An antibody Fv against the UPF0250 protein HD_2015

The starting design is an antibody Fv that sits across helices and adjoining loops of HD_2015, a UPF0250 protein from Gammaproteobacteria. Every structure and outcome here is computed, and none has been measured in the lab.

Target: MPQAINLKDLPQAKLKDLLEFPCAFTFKVVGIHREDLVEDVVAITQVHAKGDCNPRQQRSSKGTYNSVSIDIIAEHIDQIETLYLELAKITGVRMVL

Starting design: VH: QVQLQESGPGLVKPSETLSLTCTVSGFSISSNALHWVRQAPGKGLEWLGVILSNGKAKYNTPFTSRLTISVDTSKNQFSLKLSSVTAADTAVYYCARNEYGTLDHWGQGTLVTVSS VL: EIVLTQSPDFQSVTPKEKVTITCRASQSVRSILHWYQQKPDQSPKLLIKHATTLLSGIPSRFSGSGSGTDFTLTINSLEAEDAATYYCQQFVTLPITFGQGTKLEIK

Co-folded model of the target and the binder:
């Protein structure tokens, strides 16, 4: 497999060209461990996109962080871009992938 | 089938608390974010706040000190309380359902008049 | 906060004519702009979502266009029942904001 291009360095117009809509899309939300992180991630996701979310979480080896994965059905690139911004605003979130 | 209905007193005295309830049917309030929007007579639409499916609310900046939005899932209802009202709070108050960032269903609205 | 400015504030129109209403955002809302119709003494009704998508049951004479900061609602052949106030709305970020409204009346 060729080495993946670092998507951080690509303009948003190129992300749009990589996706055909509607599409399934998965977000990975990494944040400081707390009991209600998954519930908060799901609540924000449901404002902006449809899908069952199918939330899945995984703790870091030291337990300090949680990784929460959620699924959506995206109808437009703007939903993905909005969710990157809004998920990052959740208290304790360090990054959204 | 989806229906929202506002209820509460139509007259509130200055300095008191305006309290409204929205009863929803045709969907569970735990499945959607829900909004309050108001419209002063002859004026445009003003967003007040939203309550999310996790029970947490977000408020428009001018109202953060006076507004509480809460939910009662057992009654399929959510509520608005606006404290310390003045004549400027006279408006038709609407509840509305969030559907992917749109307000796709609205209640009929209820006029609340703030007067001595 | 994103300010939405509609134009015109008011328009008196003859039936069957084409009507154009604009909405300008103070910063990009991408395509996350929605249009509502409010007839007198009624609650608002969602017409168009995501700038261009017509809701089920809305007459095809309504259409929307634009992206970024400049958006247009068009009524291609005005009917008497289209007399109402029209609002644009964004939800790219909180707070949700509405345009000030455009009132259409029949001549």
């Amino acid at each position: 497999m060729p080495q993946a291009i670092n998507l951080k360095d690509l303009p948003q117009a190129k992300l749009k060209d990589l996706l055909e809509f509607p599409c399934a899309f998965t977000f990975k939300v990494v944040g400081i461990h707390r009991e209600d992180l998954v519930e908060d991630v799901v609540a924000i996701t449901q404002v902006h996109a449809k899908g069952d979310c199918n939330p899945r979480q995984q703790r870091s080896s030291k337990g300090t962080y949680n990784s929460v994965s959620i699924d959506i059905i995206a109808e437009h690139i703007d939903q993905i871009e909005t969710l990157y911004l809004e998920l990052a605003k959740i208290t304790g979130v360090r990054m959204v992938l | 089938q989806v229906q929202l209905q506002e209820s509460g007193p139509g007259l509130v005295k200055p300095s008191e608390t305006l309290s409204l309830t929205c009863t929803v049917s045709g969907f569970s309030i735990s499945s959607n974010a829900l909004h309050w929007v108001r419209q002063a007579p002859g004026k445009g639409l003003e967003w007040l706040g939203v309550i999310l499916s996790n029970g947490k609310a977000k408020y428009n900046t001018p109202f953060t000190s006076r507004l509480t939005i809460s939910v009662d899932t057992s009654k399929n209802q959510f509520s608005l309380k606006l404290s310390s009202v003045t004549a400027a709070d006279t408006a038709v108050y609407y509840c509305a359902r969030n559907e992917y960032g749109t307000l796709d269903h609205w209640g009929q609205g209820t006029l609340v008049t703030v007067s001595s | 906060e994103i300010v939405l400015t509609q134009s015109p504030d008011f328009q008196s129109v003859t039936p069957k004519e084409k009507v154009t209403i604009t909405c300008r955002a103070s910063q990009s809302v991408r395509s996350i702009l929605h249009w509502y119709q409010q007839k007198p003494d009624q609650s608002p009704k969602l017409l168009i979502k995501h700038a261009t998508t017509l809701l089920s049951g809305i007459p095809s004479r309504f259409s929307g266009s634009g992206s970024g900061t400049d958006f247009t609602l068009t009524i291609n052949s005005l009917e008497a029942e289209d007399a109402a106030t029209y609002y644009c709305q964004q939800f790219v970020t909180l707070p949700i904001t509405f345009g000030q409204g455009t009132k259409l009346e029949i001549k």

Numbering runs sequentially along each chain, without an antibody scheme. At the centre, heavy N98 and G101 hydrogen-bond to the backbone of target V47, while light F91 rests against V47 and H48. Acidic patches lie on either side: heavy K56 pairs with target D36 and D40, and light R30 with target D78 and E81. Each step mutates the incumbent, the best design so far.

Step 1 makes heavy L52→D, at a leucine that grazes target A43, I44 and V47. The variant is predicted to bind far worse and cannot be placed reliably. A carboxylate probably pays too much to shed water beside this nonpolar patch.

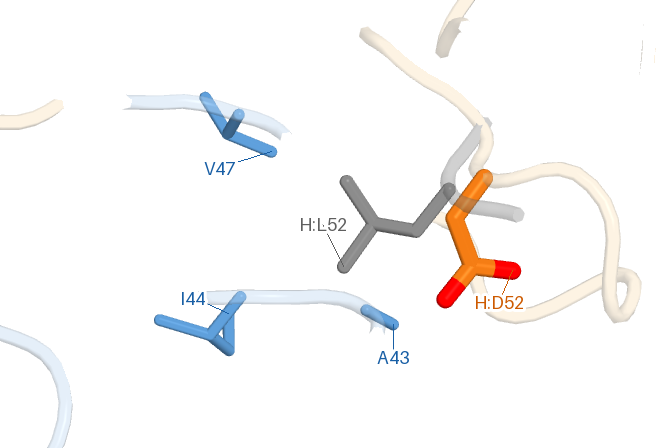
Heavy L52→D is overlaid on the incumbent's pose, with the old side chain gray, the new one orange, and target A43, I44 and V47 blue. In every panel, a dashed line is a polar contact in that particular model; the description keeps to bonds found in a majority of the models.

Step 2 tries heavy N54→S. The asparagine lies against target E39 and A43 and hydrogen-bonds to D40. Predicted binding is worse. Serine keeps only the E39 contact, apparently being too short to reach D40.

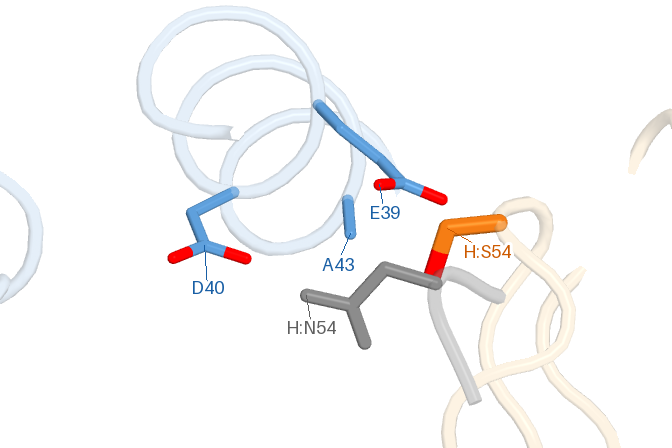
Heavy N54→S is shown with target E39, D40 and A43.

Step 3 pairs heavy K58→I with light S31→Y. The lysine skims target I44, and the serine bonds to D78 through both backbone and side chain. The pair is predicted to bind worse. Isoleucine makes no steady contact, while tyrosine leans on target H76 and D78 but loses the side-chain bond. Either could be responsible.

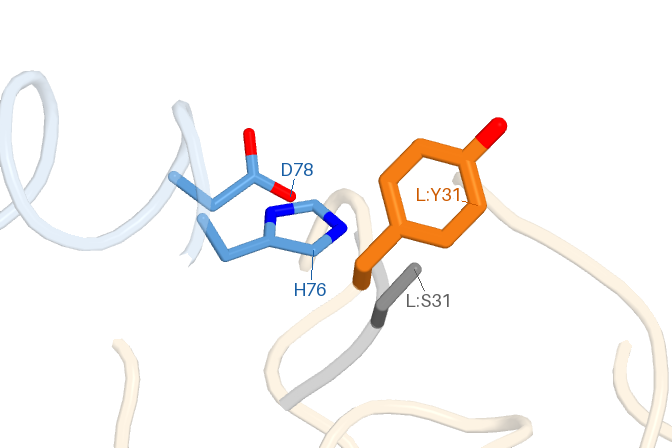
Light S31→Y is shown with target H76 and D78.

Step 4 combines heavy K56→Q and Y100→F with light R30→N and F91→S. This replaces both basic residues at the acidic patches and the rings covering target V47 to K50. The variant is predicted to bind far worse, with no dependable pose. Lost charge pairing and packing are plausible causes.

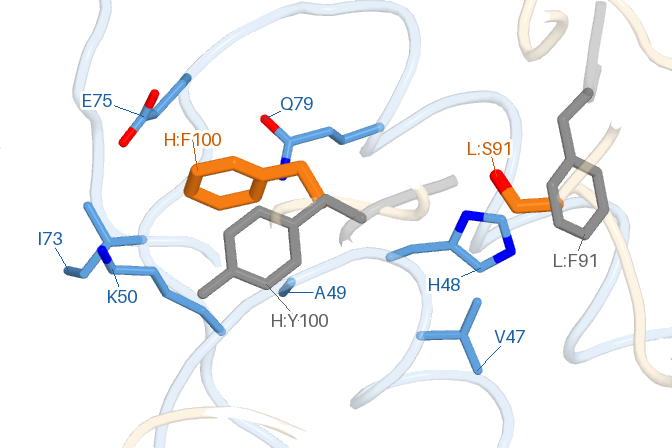
Heavy Y100→F and light F91→S appear with target V47 to K50.

Step 5 changes the same basic residues, as heavy K56→H and light R30→D, and adds heavy Y100→F, over target H48 to K50, and light I32→W, against D78. Binding is predicted to be far worse, and the placement is uncertain. An aspartate facing target D78 and E81 is one suspect.

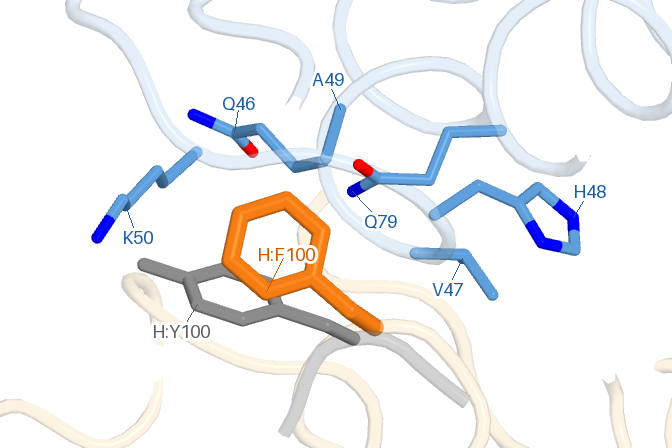
Heavy Y100→F is overlaid on the incumbent's pose near target H48 to K50.

Step 6 makes heavy Y100→N alone, removing the ring from target H48, A49 and K50. Predicted binding is about the same, so the incumbent stays. Asparagine hydrogen-bonds to target Q79 and heavy E99 settles against K50, which may compensate for the ring.

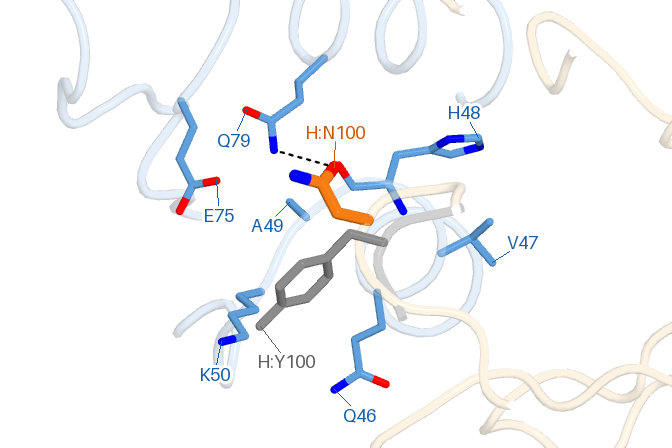
Heavy Y100→N is shown with target H48, K50 and Q79.

Step 7 brings heavy L52→F, S53→E and K56→L together with light I32→W. The old residues meet, respectively, the target's nonpolar patch, Q46, the D36 and D40 pair, and D78. The combination is predicted to bind far worse and finds no reliable pose. Removing a positive charge and adding a negative one near an acidic surface may contribute, as may bulk.

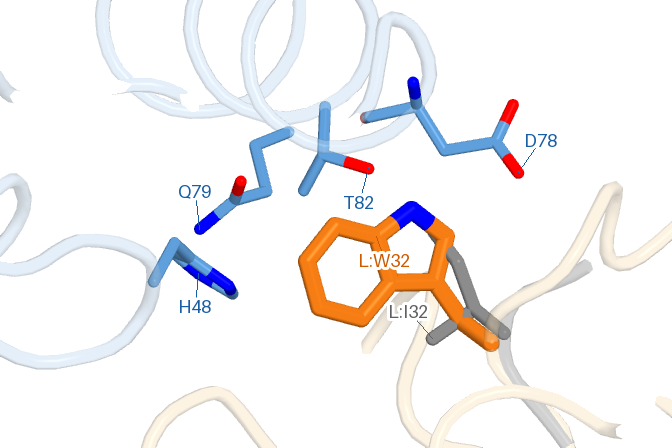
Light I32→W is overlaid on the incumbent's pose near target H48, D78 and T82.

Step 8 makes heavy A33→M and Y100→H with light R30→W and S31→G. The alanine brushes target V47, the tyrosine covers H48 to K50, and both light residues engage D78. Predicted binding is far worse. Without a trustworthy pose, the contacts cannot say why.

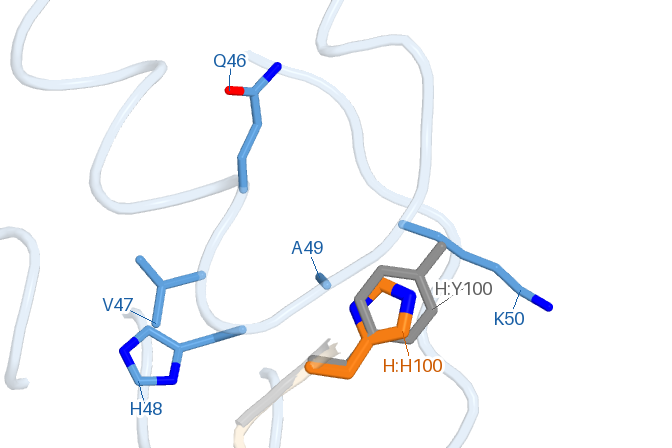
Heavy Y100→H is overlaid on the incumbent's pose near target Q46 to K50.

Step 9 makes heavy A33→P and Y100→K with light I32→Y and V92→I. The old heavy residues lie along target V47 to K50, the isoleucine touches D78, and the valine just reaches T82 and E86. This design is predicted to bind better and becomes the incumbent, carrying all four mutations forward.

Heavy P33 now presses on target V47, and heavy K100 forms a salt bridge with E75. Light Y32 fits against target H48, D78 and T82, hydrogen-bonding to the first two, while light I92 contacts T82 and bonds to it through the backbone. Light H50 also gains a bond to target D78. Fuller packing and added polar pairing probably both help, though no mutation can be credited alone.

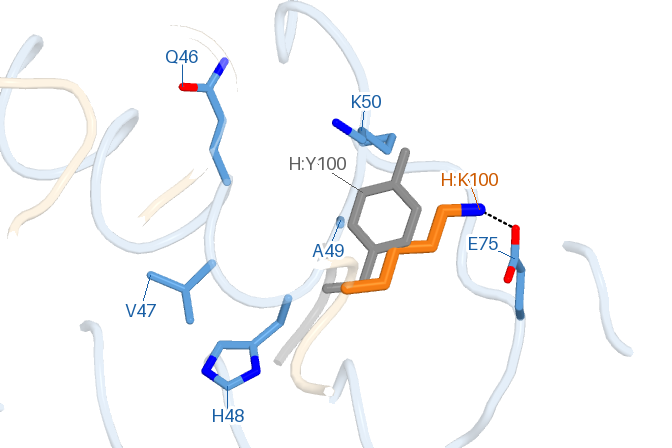
Heavy Y100→K is shown with target K50 and E75.

Step 10 makes light Y32→N, taking that ring away from target H48, D78 and T82. The variant is predicted to bind worse. Asparagine touches D78 and bonds to T82, but leaves H48, and light H50 loses its bond. The tyrosine's reach across this surface seems to matter.

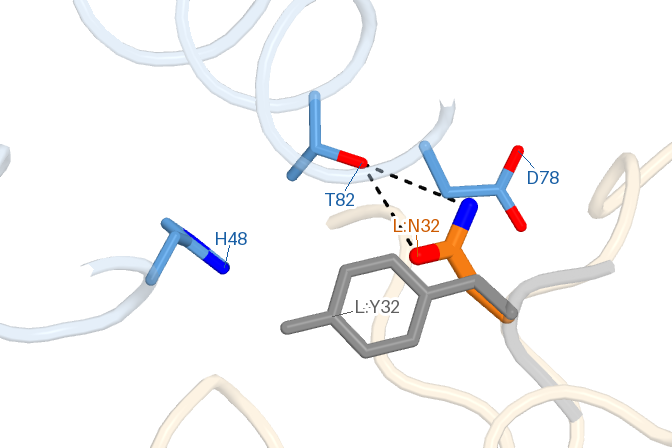
Light Y32→N is shown with target H48, D78 and T82.

Step 11 reverts heavy K100→Y, light Y32→I and light I92→V, which engage target E75, H48 and T82. It adds light T93→N, at a threonine bonded to target E86 and K89. Predicted binding is worse. The restored tyrosine bonds to target K50 and E75, but all three light positions lose contacts, suggesting that the cost lies there.

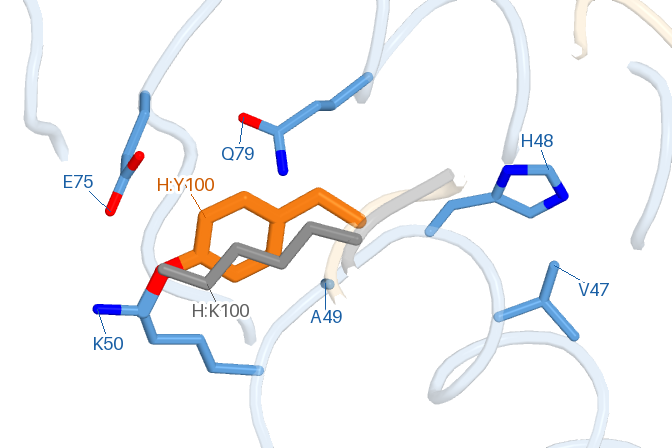
Heavy K100→Y is shown with target A49, K50 and E75.

Step 12 tries heavy E99→L, where the glutamate forms a salt bridge with target K50. It is predicted to bind far worse, with no settled pose. The lost bridge may contribute, but the glutamate could also support the shape of CDR-H3.

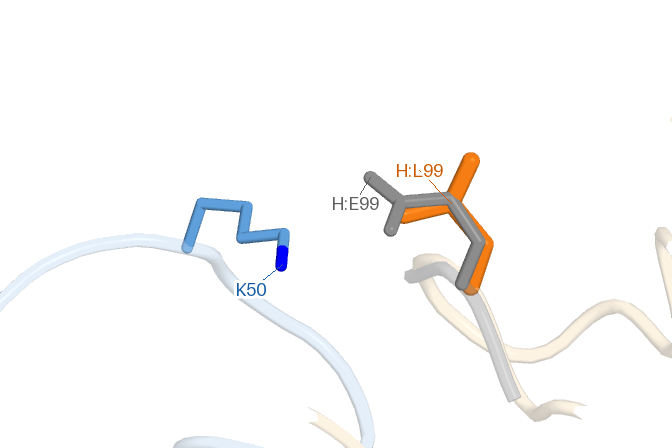
Heavy E99→L is overlaid on the incumbent's pose near target K50.

Step 13 combines heavy N98→Y with light R30→Y, replacing the partners of the target's V47 backbone and E81 carboxylate. Predicted binding is far worse, and the Fv has no reliable placement. A ring may crowd the central backbone contact, and tyrosine cannot supply arginine's charge.

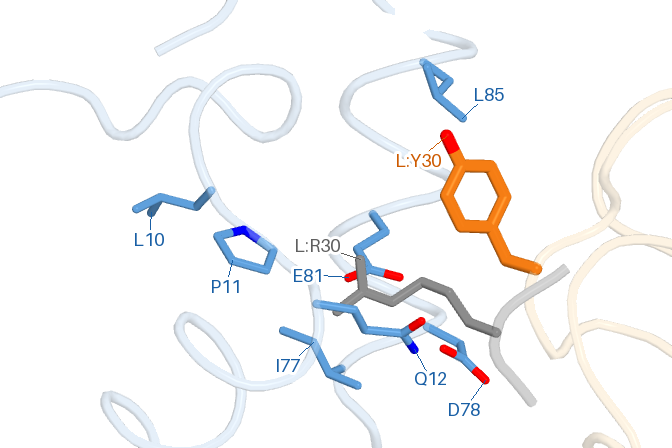
Light R30→Y is shown with target Q12, D78 and E81.

Step 14 alters those partners with heavy N98→Q and light R30→Y, adding heavy K100→Y by target E75 and light I92→V by T82. This too is predicted to bind far worse, without a credible pose. Both steps change heavy N98 and light R30 together, so their roles remain entangled.

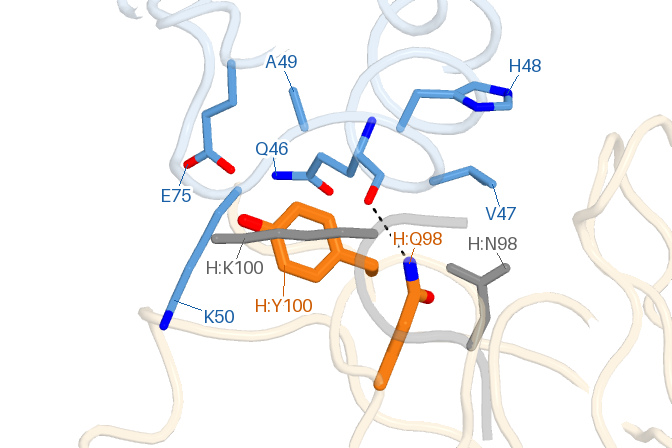
Heavy K100→Y and N98→Q appear with target V47, K50 and E75.

Step 15 pairs light T93→N with light P95→L. The threonine bonds to target E86 and K89, while the proline has no steady contact. The pair is predicted to bind better, and both join the incumbent. Asparagine bonds to K89 and, through its backbone, to E86. Leucine makes no lasting contact but might reshape CDR-L3. The contacts do not clearly explain the gain. Heavy E99 even loses its salt bridge, so that bridge alone is unlikely to explain step 12.

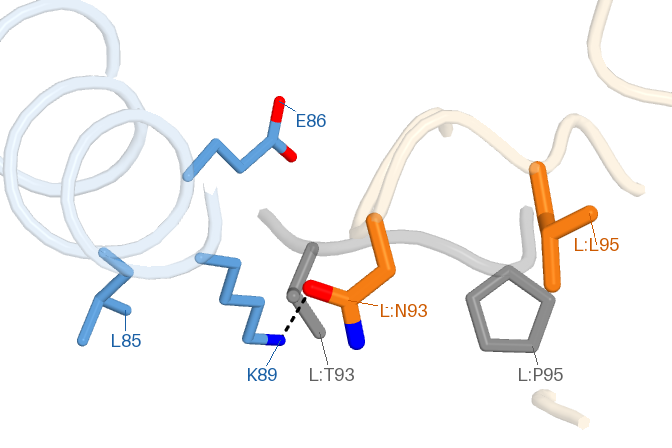
Light T93→N and P95→L appear with target L85, E86 and K89.

Step 16 makes heavy S53→I, at a serine hydrogen-bonded to target Q46. The variant is predicted to bind better and takes over as incumbent. Isoleucine lies against target A43 and Q46, probably covering enough helix surface to outweigh the lost bond. Elsewhere, heavy K56 regains a bridge to target D36, and light N93 loses its bonds.

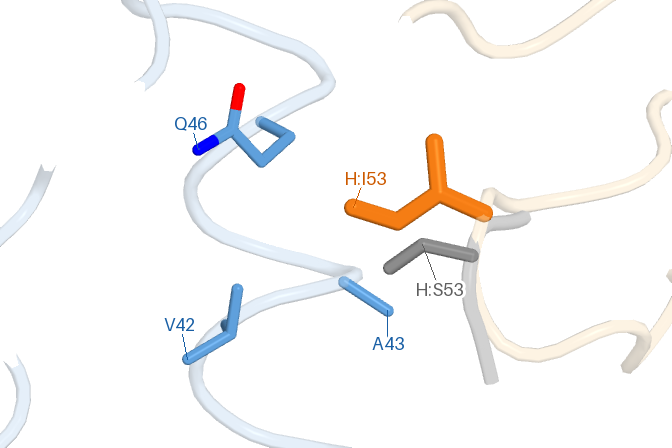
Heavy S53→I is shown with target V42, A43 and Q46.

Step 17 tries light F91→L, at the ring on target V47 and H48. Predicted binding is essentially unchanged, and phenylalanine stays. Leucine keeps only H48, perhaps offset by hydrogen bonds regained at light R30 and N93.

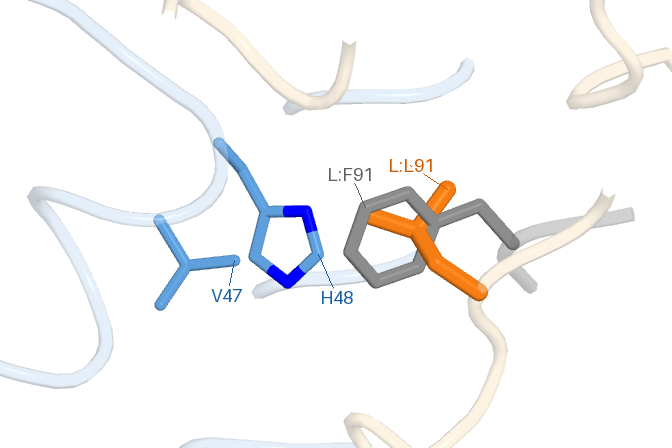
Light F91→L is shown with target V47 and H48.

Step 18 makes light S31→K, replacing a serine bonded to target D78. The variant is predicted to bind far worse and cannot be docked with confidence. Although the charge looks suitable, the site probably needs a short hydrogen-bonding group, which also fits the tyrosine in step 3.

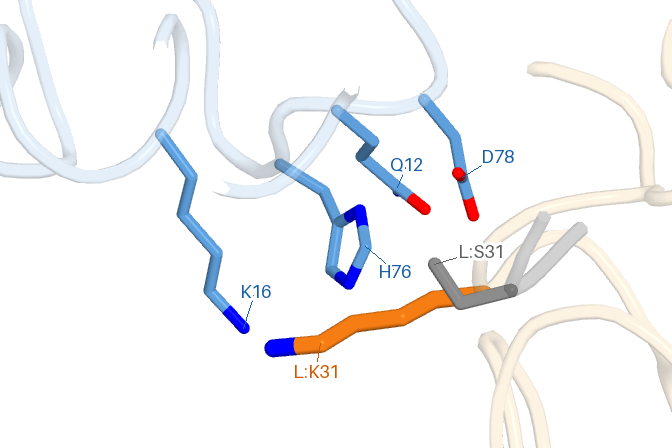
Light S31→K is overlaid on the incumbent's pose near target K16, H76 and D78.

The best design comes from step 16 and is predicted to bind far better than the start, with a confidently modelled interface. It carries heavy A33→P, S53→I and Y100→K, and light I32→Y, V92→I, T93→N and P95→L.

Final design: VH: QVQLQESGPGLVKPSETLSLTCTVSGFSISSNPLHWVRQAPGKGLEWLGVILINGKAKYNTPFTSRLTISVDTSKNQFSLKLSSVTAADTAVYYCARNEKGTLDHWGQGTLVTVSS VL: EIVLTQSPDFQSVTPKEKVTITCRASQSVRSYLHWYQQKPDQSPKLLIKHATTLLSGIPSRFSGSGSGTDFTLTINSLEAEDAATYYCQQFINLLITFGQGTKLEIK

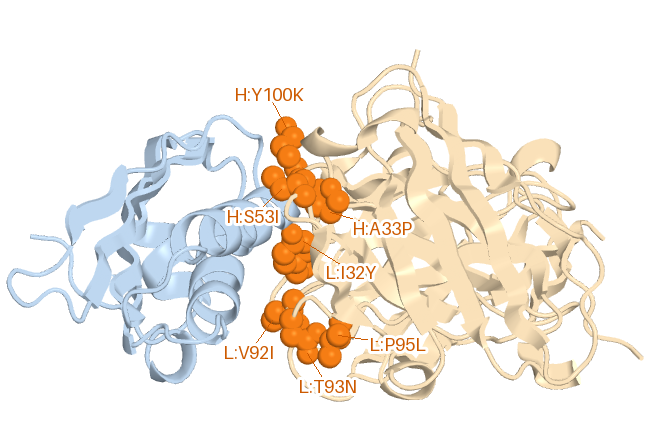
The final complex is shown with the target pale blue, the binder pale orange, and side chains that differ from the start as orange spheres.

The predictions favor a binder that covers target A43, Q46 and V47 with nonpolar side chains, here heavy P33, L52 and I53, while heavy N98 and G101 hold the V47 backbone. Around target H48, D78 and T82, they favor tyrosine at light 32, a small serine at light 31, and phenylalanine or leucine at light 91. Heavy N54 suits target D40, and heavy E99 is worth keeping although its role is unclear.

Basic residues at heavy 56 and light 30 match the acidic flanks, though that evidence comes only from combined mutations. Heavy 100 is more tolerant, with lysine offering a bridge to target E75. The changes to avoid are an acid against the nonpolar patch, a long side chain at light 31, leucine at heavy 99, and shorter residues at heavy 54 or light 32.